The target is a SEC-C domain-containing protein from an Anaerolineales bacterium.

Target sequence: MKPPEFCPCQSGQPYATCCQPYHDGQPIPHPLALMRARYSAFALNLPEFLMATTAPDNPGYRPDSRRWRQELRGYCRRTRFHGLTILKVEGGSKPDEGYVTFRARLISGGRDGSFTERSRFVRVDNRWLYHSGVLS

Starting minibinder sequence: QISALIKLIASFFAGGYGEMKRVAKEALSNKGLSEVFAKFEDDDDDDENYIDRLMELVFEAEDQ

Predicted starting complex, target first:
């Protein structure tokens, strides 16, 4: 599968100048950038990025990456991502915490699976990570 | 209210294998279908079809 011209995160920018640098290892500067990069990683089936940016105390974190990777690949294959709307960006109670509320639009297994989540991001060892989320 | 299917889809968005199974188990238990989930877990599934089958199971449980 060849890379898309436009970033799947719906920023309107080319992938090469939007999320691709983060998928290639550039430091991610804030929670909004991480949210967009994770959305793009789902759309592009990049499980290593998703695993690397998940906080270790997330219930879905798995030290054994083989099964985790295969489940992520399966999810990405069956899911068509077609929209991301950023609804709100908030700081947390400290500089190492942030929140992004977004709506992800997707079809999974032929069914509408679109959802809205307020996601919590934490900075650990100077890296932003996805921690948890609350659905609405 | 948020449906169990949506919770399941969101748990994969977070990358959570264990959370996915917990959400599906809870949804089926709430419908009196704990034995159905136990049988699903006993089957050896390849990764290609596991997610499809789990989502169908939860969707069918919610339709009842």
């Amino acid at each position: 599968m060849k890379p898309p011209e436009f970033c799947p995160c719906q920023s309107g920018q080319p992938y090469a100048t939007c999320c691709q640098p983060y998928h290639d290892g550039q430091p991610i500067p804030h929670p909004l950038a991480l949210m967009r990069a994770r959305y793009s990683a789902f759309a592009l089936n990049l499980p290593e990025f998703l695993m690397a940016t998940t906080a270790p105390d997330n219930p879905g974190y798995r030290p054994d990456s083989r099964r985790w990777r295969q489940e992520l690949r399966g999810y990405c294959r069956r899911t068509r991502f077609h929209g991301l709307t950023i609804l709100k960006v908030e700081g947390g109670s400290k500089p190492d915490e942030g929140y992004v509320t977004f709506r992800a639009r997707l079809i999974s297994g032929g069914r509408d699976g679109s959802f809205t989540e307020r996601s919590r991001f934490v900075r650990v060892d100077n890296r932003w990570l996805y921690h948890s989320g609350v659905l609405s | 209210q948020i449906s169990a299917l949506i919770k399941l889809i969101a748990s994969f968005f977070a990358g959570g294998y264990g959370e996915m199974k917990r959400v599906a188990k809870e949804a089926l238990s709430n419908k009196g279908l704990s034995e159905v989930f136990a049988k699903f877990e006993d089957d050896d599934d390849d990764d290609e079809n596991y997610i499809d089958r789990l989502m169908e199971l939860v969707f069918e449980a919610e339709d009842q």

All structures and outcomes here are computed rather than measured, so real binding may differ.

Replacing A10->M in the binder is predicted to be damaging. The alanine, in helix 1, rests against target F115 and L135, whereas the methionine variant cannot be placed reliably on the target. A longer side chain probably disturbs the seating of this helix. A10 stays.

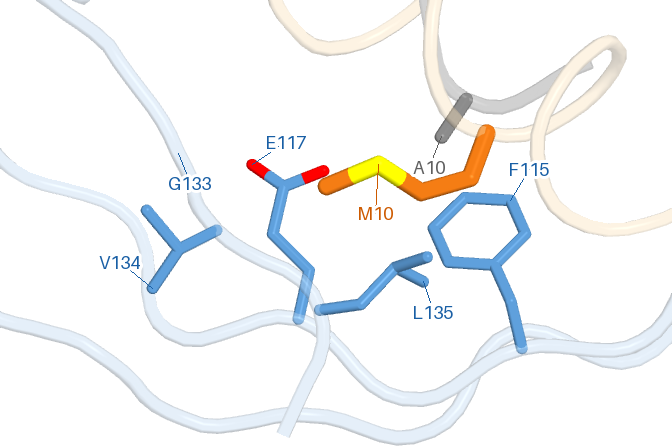
A10->M beside target F115 and L135, with the old side chain gray, the new one orange and target residues blue. Throughout, dashed lines are the polar contacts of just the one model drawn; the discussion ignores those that don't recur across predictions.

I9->N, also in helix 1, leaves computed binding about level. Isoleucine contacts target Y75, L106, S108 and G113. Asparagine hydrogen-bonds to Y75 and lies against L106 and F115, suggesting that a polar group can fit here. The parent sequence, meaning the best design so far, keeps I9.

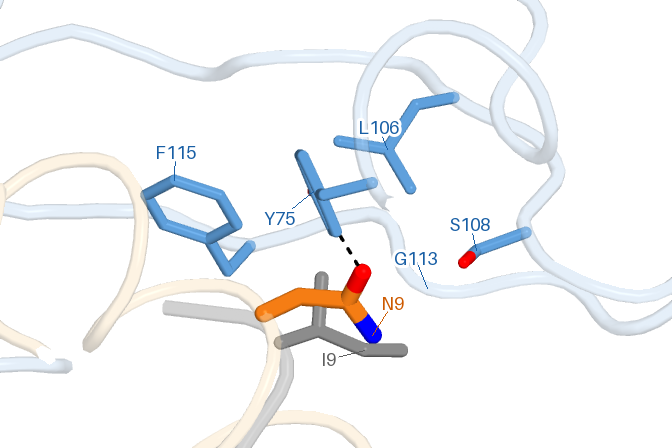
I9->N among target Y75, L106, S108, G113 and F115.

With A10->N + F13->Y + G16->Q + F59->D, predicted affinity decreases. No dependable binding mode remains. Binder F13 normally occupies a hydrophobic pocket that includes target F42, F81 and F115, where burying a hydroxyl could be costly, but any of the replacements may be responsible. None is kept.

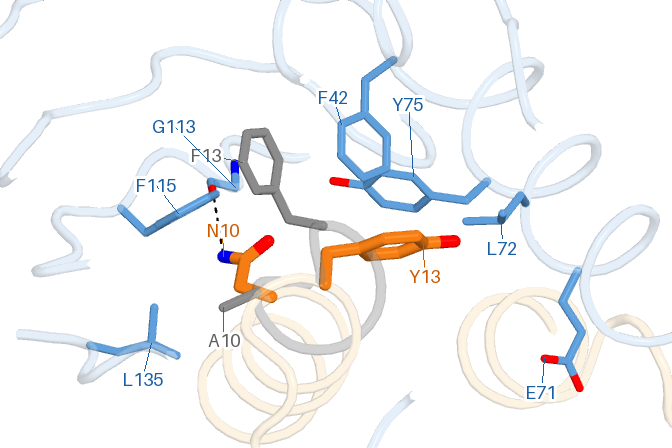
F13->Y and A10->N near target F42, Y75, F115 and L135.

Y17->N, in helix 2, ranks worse and is dropped. The tyrosine lies against target R62 and E71 and hydrogen-bonds to R67. With asparagine the binder's placement becomes uncertain, perhaps because a short amide lacks the ring's reach and surface.

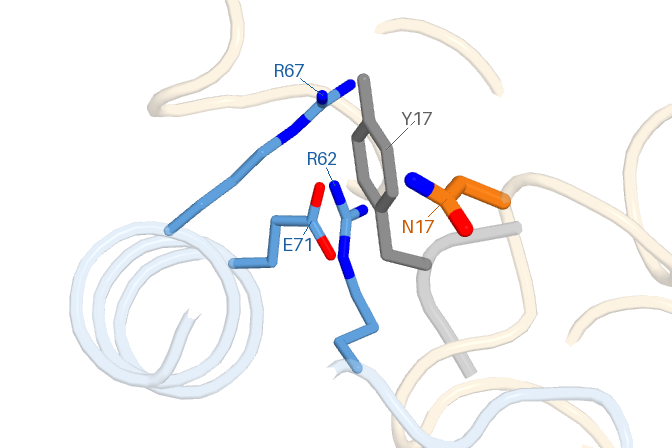
Y17->N with target R62, R67 and E71.

I2->L, near the binder's N-terminus, is predicted to be tolerated. Leucine holds on to target L135 but loses S136, so the shared hydrophobic contact may be sufficient. With no gain, I2 stays.

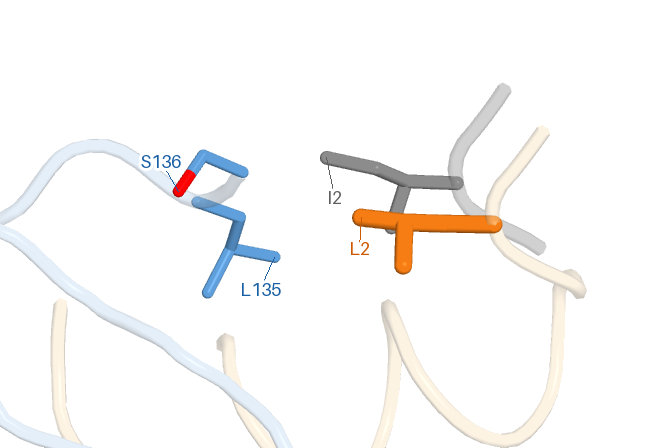
I2->L next to target L135 and S136.

Y50->Q, in helix 4, sends computed binding up sharply. The tyrosine has no consistent target contact, and glutamine only grazes target E71. Elsewhere, binder M20 meets target Y75 and binder D46 meets target R67, while binder I9, A14 and Y17 lose some packing. These shifts do not readily explain so large a gain. The variant becomes the parent sequence.

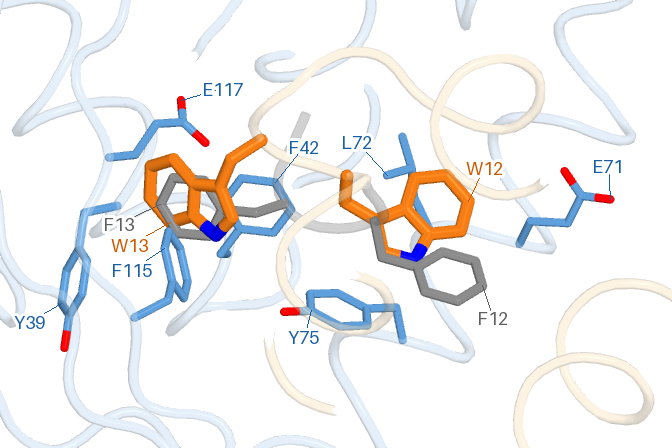
Y50->Q beside target E71.

Predicted affinity increases with G18->A, which is carried forward. This helix 2 position goes from no regular target contact to a faint touch on target P59. Alanine favors helices more than glycine does, so the benefit may come from a steadier helix.

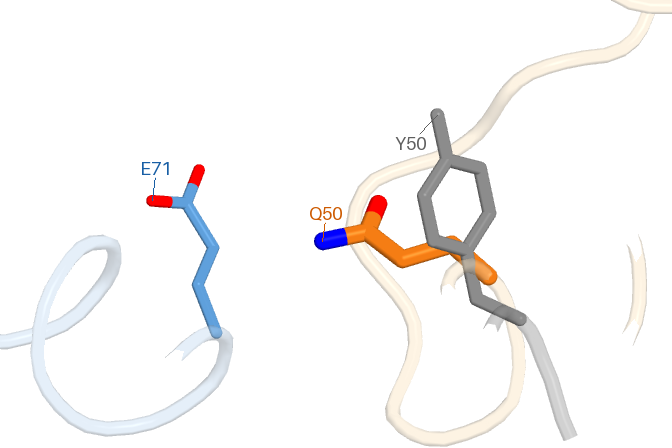
G18->A near target P59.

D52->T, in helix 4, ranks about the same and is not adopted. The aspartate forms salt bridges with target R77 and R78, while threonine simply leans on R78. The backbone hydrogen bond between binder E48 and target R77 also goes. Salt bridges near solvent often contribute little net energy, which may apply here.

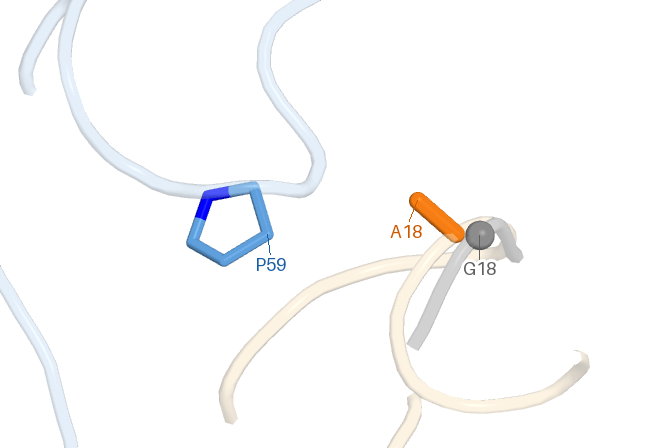
D52->T with target R77 and R78.

D52->Y makes little difference to predicted affinity. Tyrosine also lies against target R78 and gives up the same polar interactions. The position appears to need neither a charge nor a particular size, and the parent sequence is unchanged.

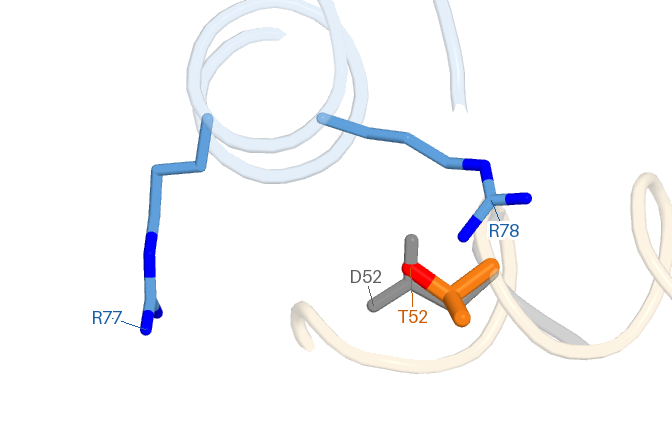
D52->Y with target R77 and R78.

For I2->R + I9->S + A10->F + D47->P, computed binding goes down. Arginine and serine hydrogen-bond to the target backbone at S136 and G113 respectively, and proline meets target Q70 and E71. Phenylalanine extends alanine's footprint to target E117, G133 and V134. However, position 9 no longer touches target L106 or S108, and binder I6, K7 and F13 lose some packing. The new contacts may come at the expense of helix 1's fit, though no single cause is isolated. The variant is discarded.

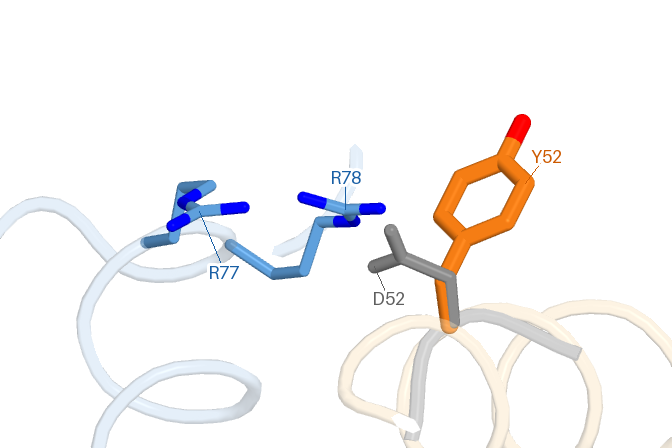
I9->S and A10->F... 



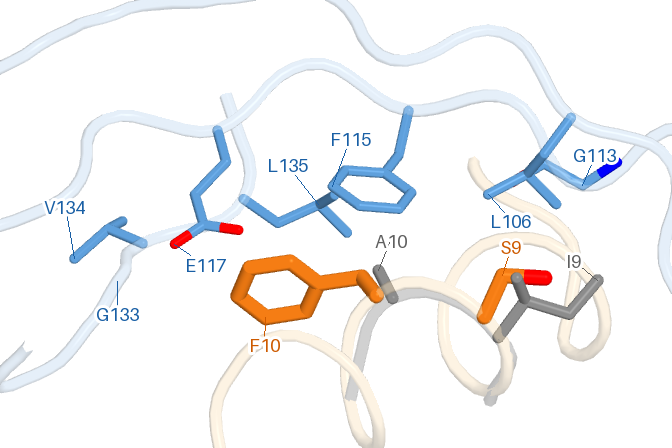
I9->S and A10->F among target L106, G113, F115, E117 and L135.

A14->T + D47->P + D52->T + M55->Q is predicted to be advantageous. In helix 1, T14 retains alanine's backbone hydrogen bond to target N58, loses the one to Y130 and adds a hydrogen bond to E117. In helix 4, P47 sits against target R67 and Q70, where aspartate only brushed Q70, and T52 again trades salt bridges for packing on target R78. Q55 gives up methionine's contact with target Y75 but hydrogen-bonds to R78 and S108.

Binder F13 also gains target Y75, L106 and a backbone hydrogen bond to Y130, while losing M35. Better polar pairing around the hydrophobic center is a plausible explanation, but the credit cannot be divided. All four replacements enter the parent sequence.

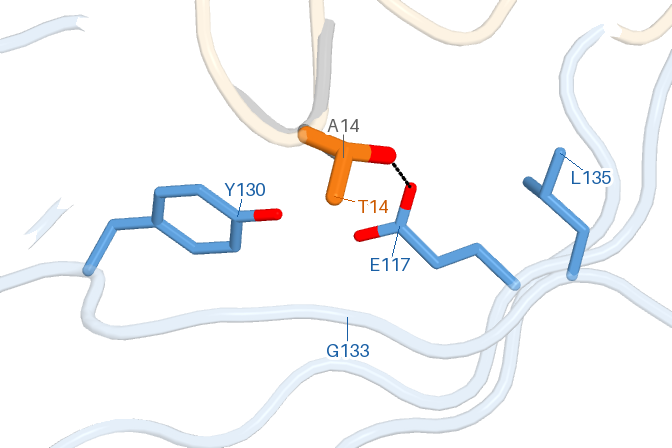
A14->T with target E117, Y130, G133 and L135.

Y17->H ranks far worse, so tyrosine stays. Both rings touch target E71, and that contact alone does not explain the drop. Binder F13, however, loses its interactions with target Y75, L106 and Y130. Taken with the asparagine variant, this suggests that the larger tyrosine helps position the neighboring helix.

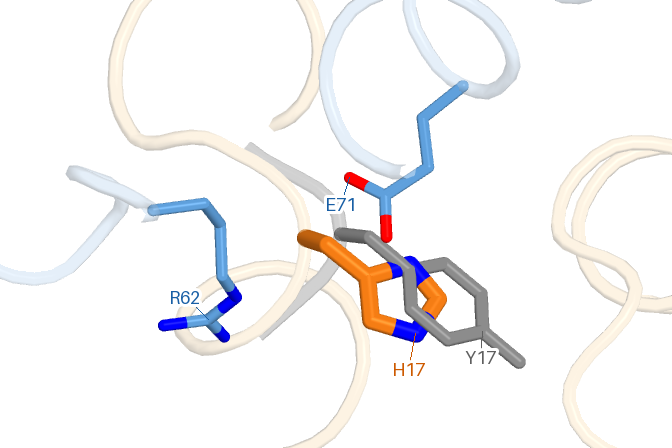
Y17->H near target R62 and E71.

I2->L on the current parent sequence leaves predicted affinity essentially unchanged. Leucine matches isoleucine's contacts with target L135 and S136, while binder T14 exchanges its hydrogen bond to target E117 for contact with L135. That bond therefore seems dispensable. I2 is retained.

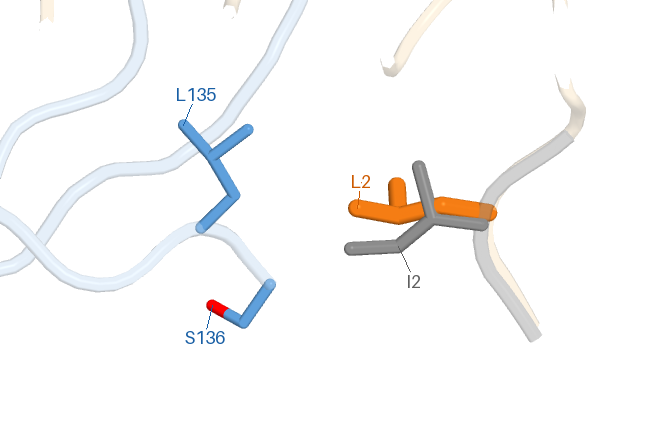
I2->L alongside target L135 and S136.

I51->V, in helix 4, is predicted to be tolerated. The shorter valine still reaches target E71 and Y75 and loses only G74, apparently a minor contact. It offers no advantage and is not carried forward.

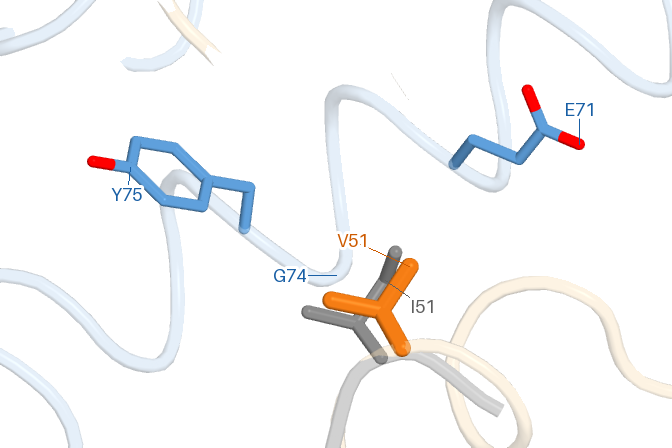
I51->V with target E71, G74 and Y75.

With A10->F + T14->K + G15->L + D44->W, predicted affinity decreases steeply. No convincing complex emerges. In the parent sequence, A10 and T14 fit against target F115, L135 and G133, the G15 backbone hydrogen-bonds to that of target G60, and D44 forms a salt bridge with target R67. Added bulk could crowd the helix and its following loop, and tryptophan cannot make the salt bridge, but these effects are not separable. The set is dropped.

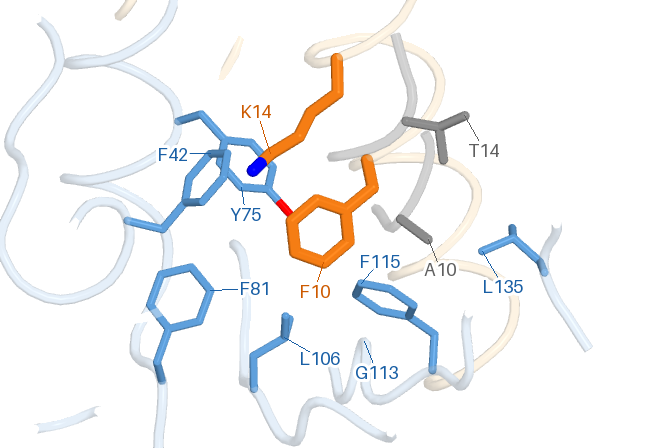
T14->K and A10->F, overlaid on the parent sequence's pose, with target F42, Y75, F81, F115 and L135.

F12->H, in helix 1, is predicted to be highly damaging. Phenylalanine nestles among target F42, E71, L72 and Y75, whereas histidine keeps only Y75. Binder F13 also loses target L106, and binder T14 and D44 lose their bonds to target E117 and R67. A smaller, more polar ring probably fills this largely hydrophobic site poorly. F12 stays.

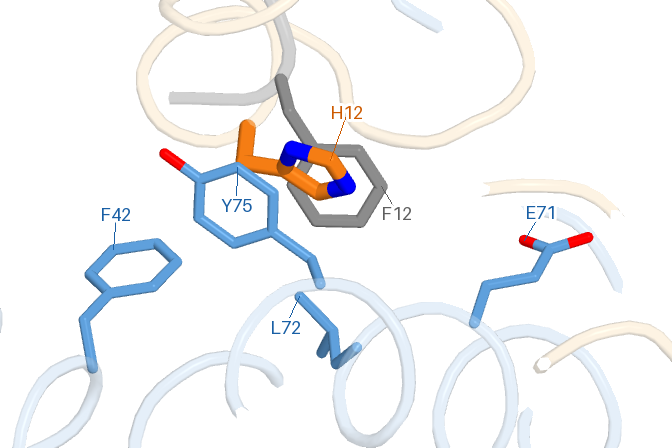
F12->H among target F42, E71, L72 and Y75.

The best design overall carries A14->T + G18->A + D47->P + Y50->Q + D52->T + M55->Q. It ranks far better than the start, and its interface is predicted with confidence.

Final sequence: QISALIKLIASFFTGGYAEMKRVAKEALSNKGLSEVFAKFEDDDDDPENQITRLQELVFEAEDQ

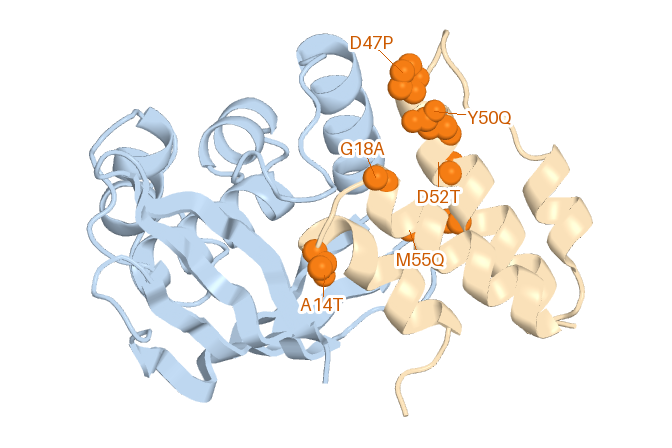
The final complex, with the target pale blue, the binder pale orange and side chains that differ from the start as orange spheres.

For this target, the predictions favor a hydrophobic center on binder helix 1: F12 against target F42, L72 and Y75, and F13 against target F42, Y75, F81, L106 and F115. Around it they favor a small alanine at 10, tyrosine at 17 and alanine at 18. The best design also keeps glycine at 15 for a backbone contact with target G60.

On helix 4, they favor polar side chains facing the target's charged residues. Glutamine at 50 gives the clearest single gain and ends up hydrogen-bonded to target R67 and E71. Binder Q55 and E56 engage target R78, and binder D63 pairs with target R111. T14, P47, T52 and Q55 are supported only as a group.

Binder positions 2 and 51 accept similar aliphatic residues, 9 accepts asparagine, and 52 accepts quite different side chains. The predictions argue against histidine at 12, smaller polar residues at 17 and larger residues at 10. Replacing F13 or G15 also looks risky, although that evidence comes only from combined variants.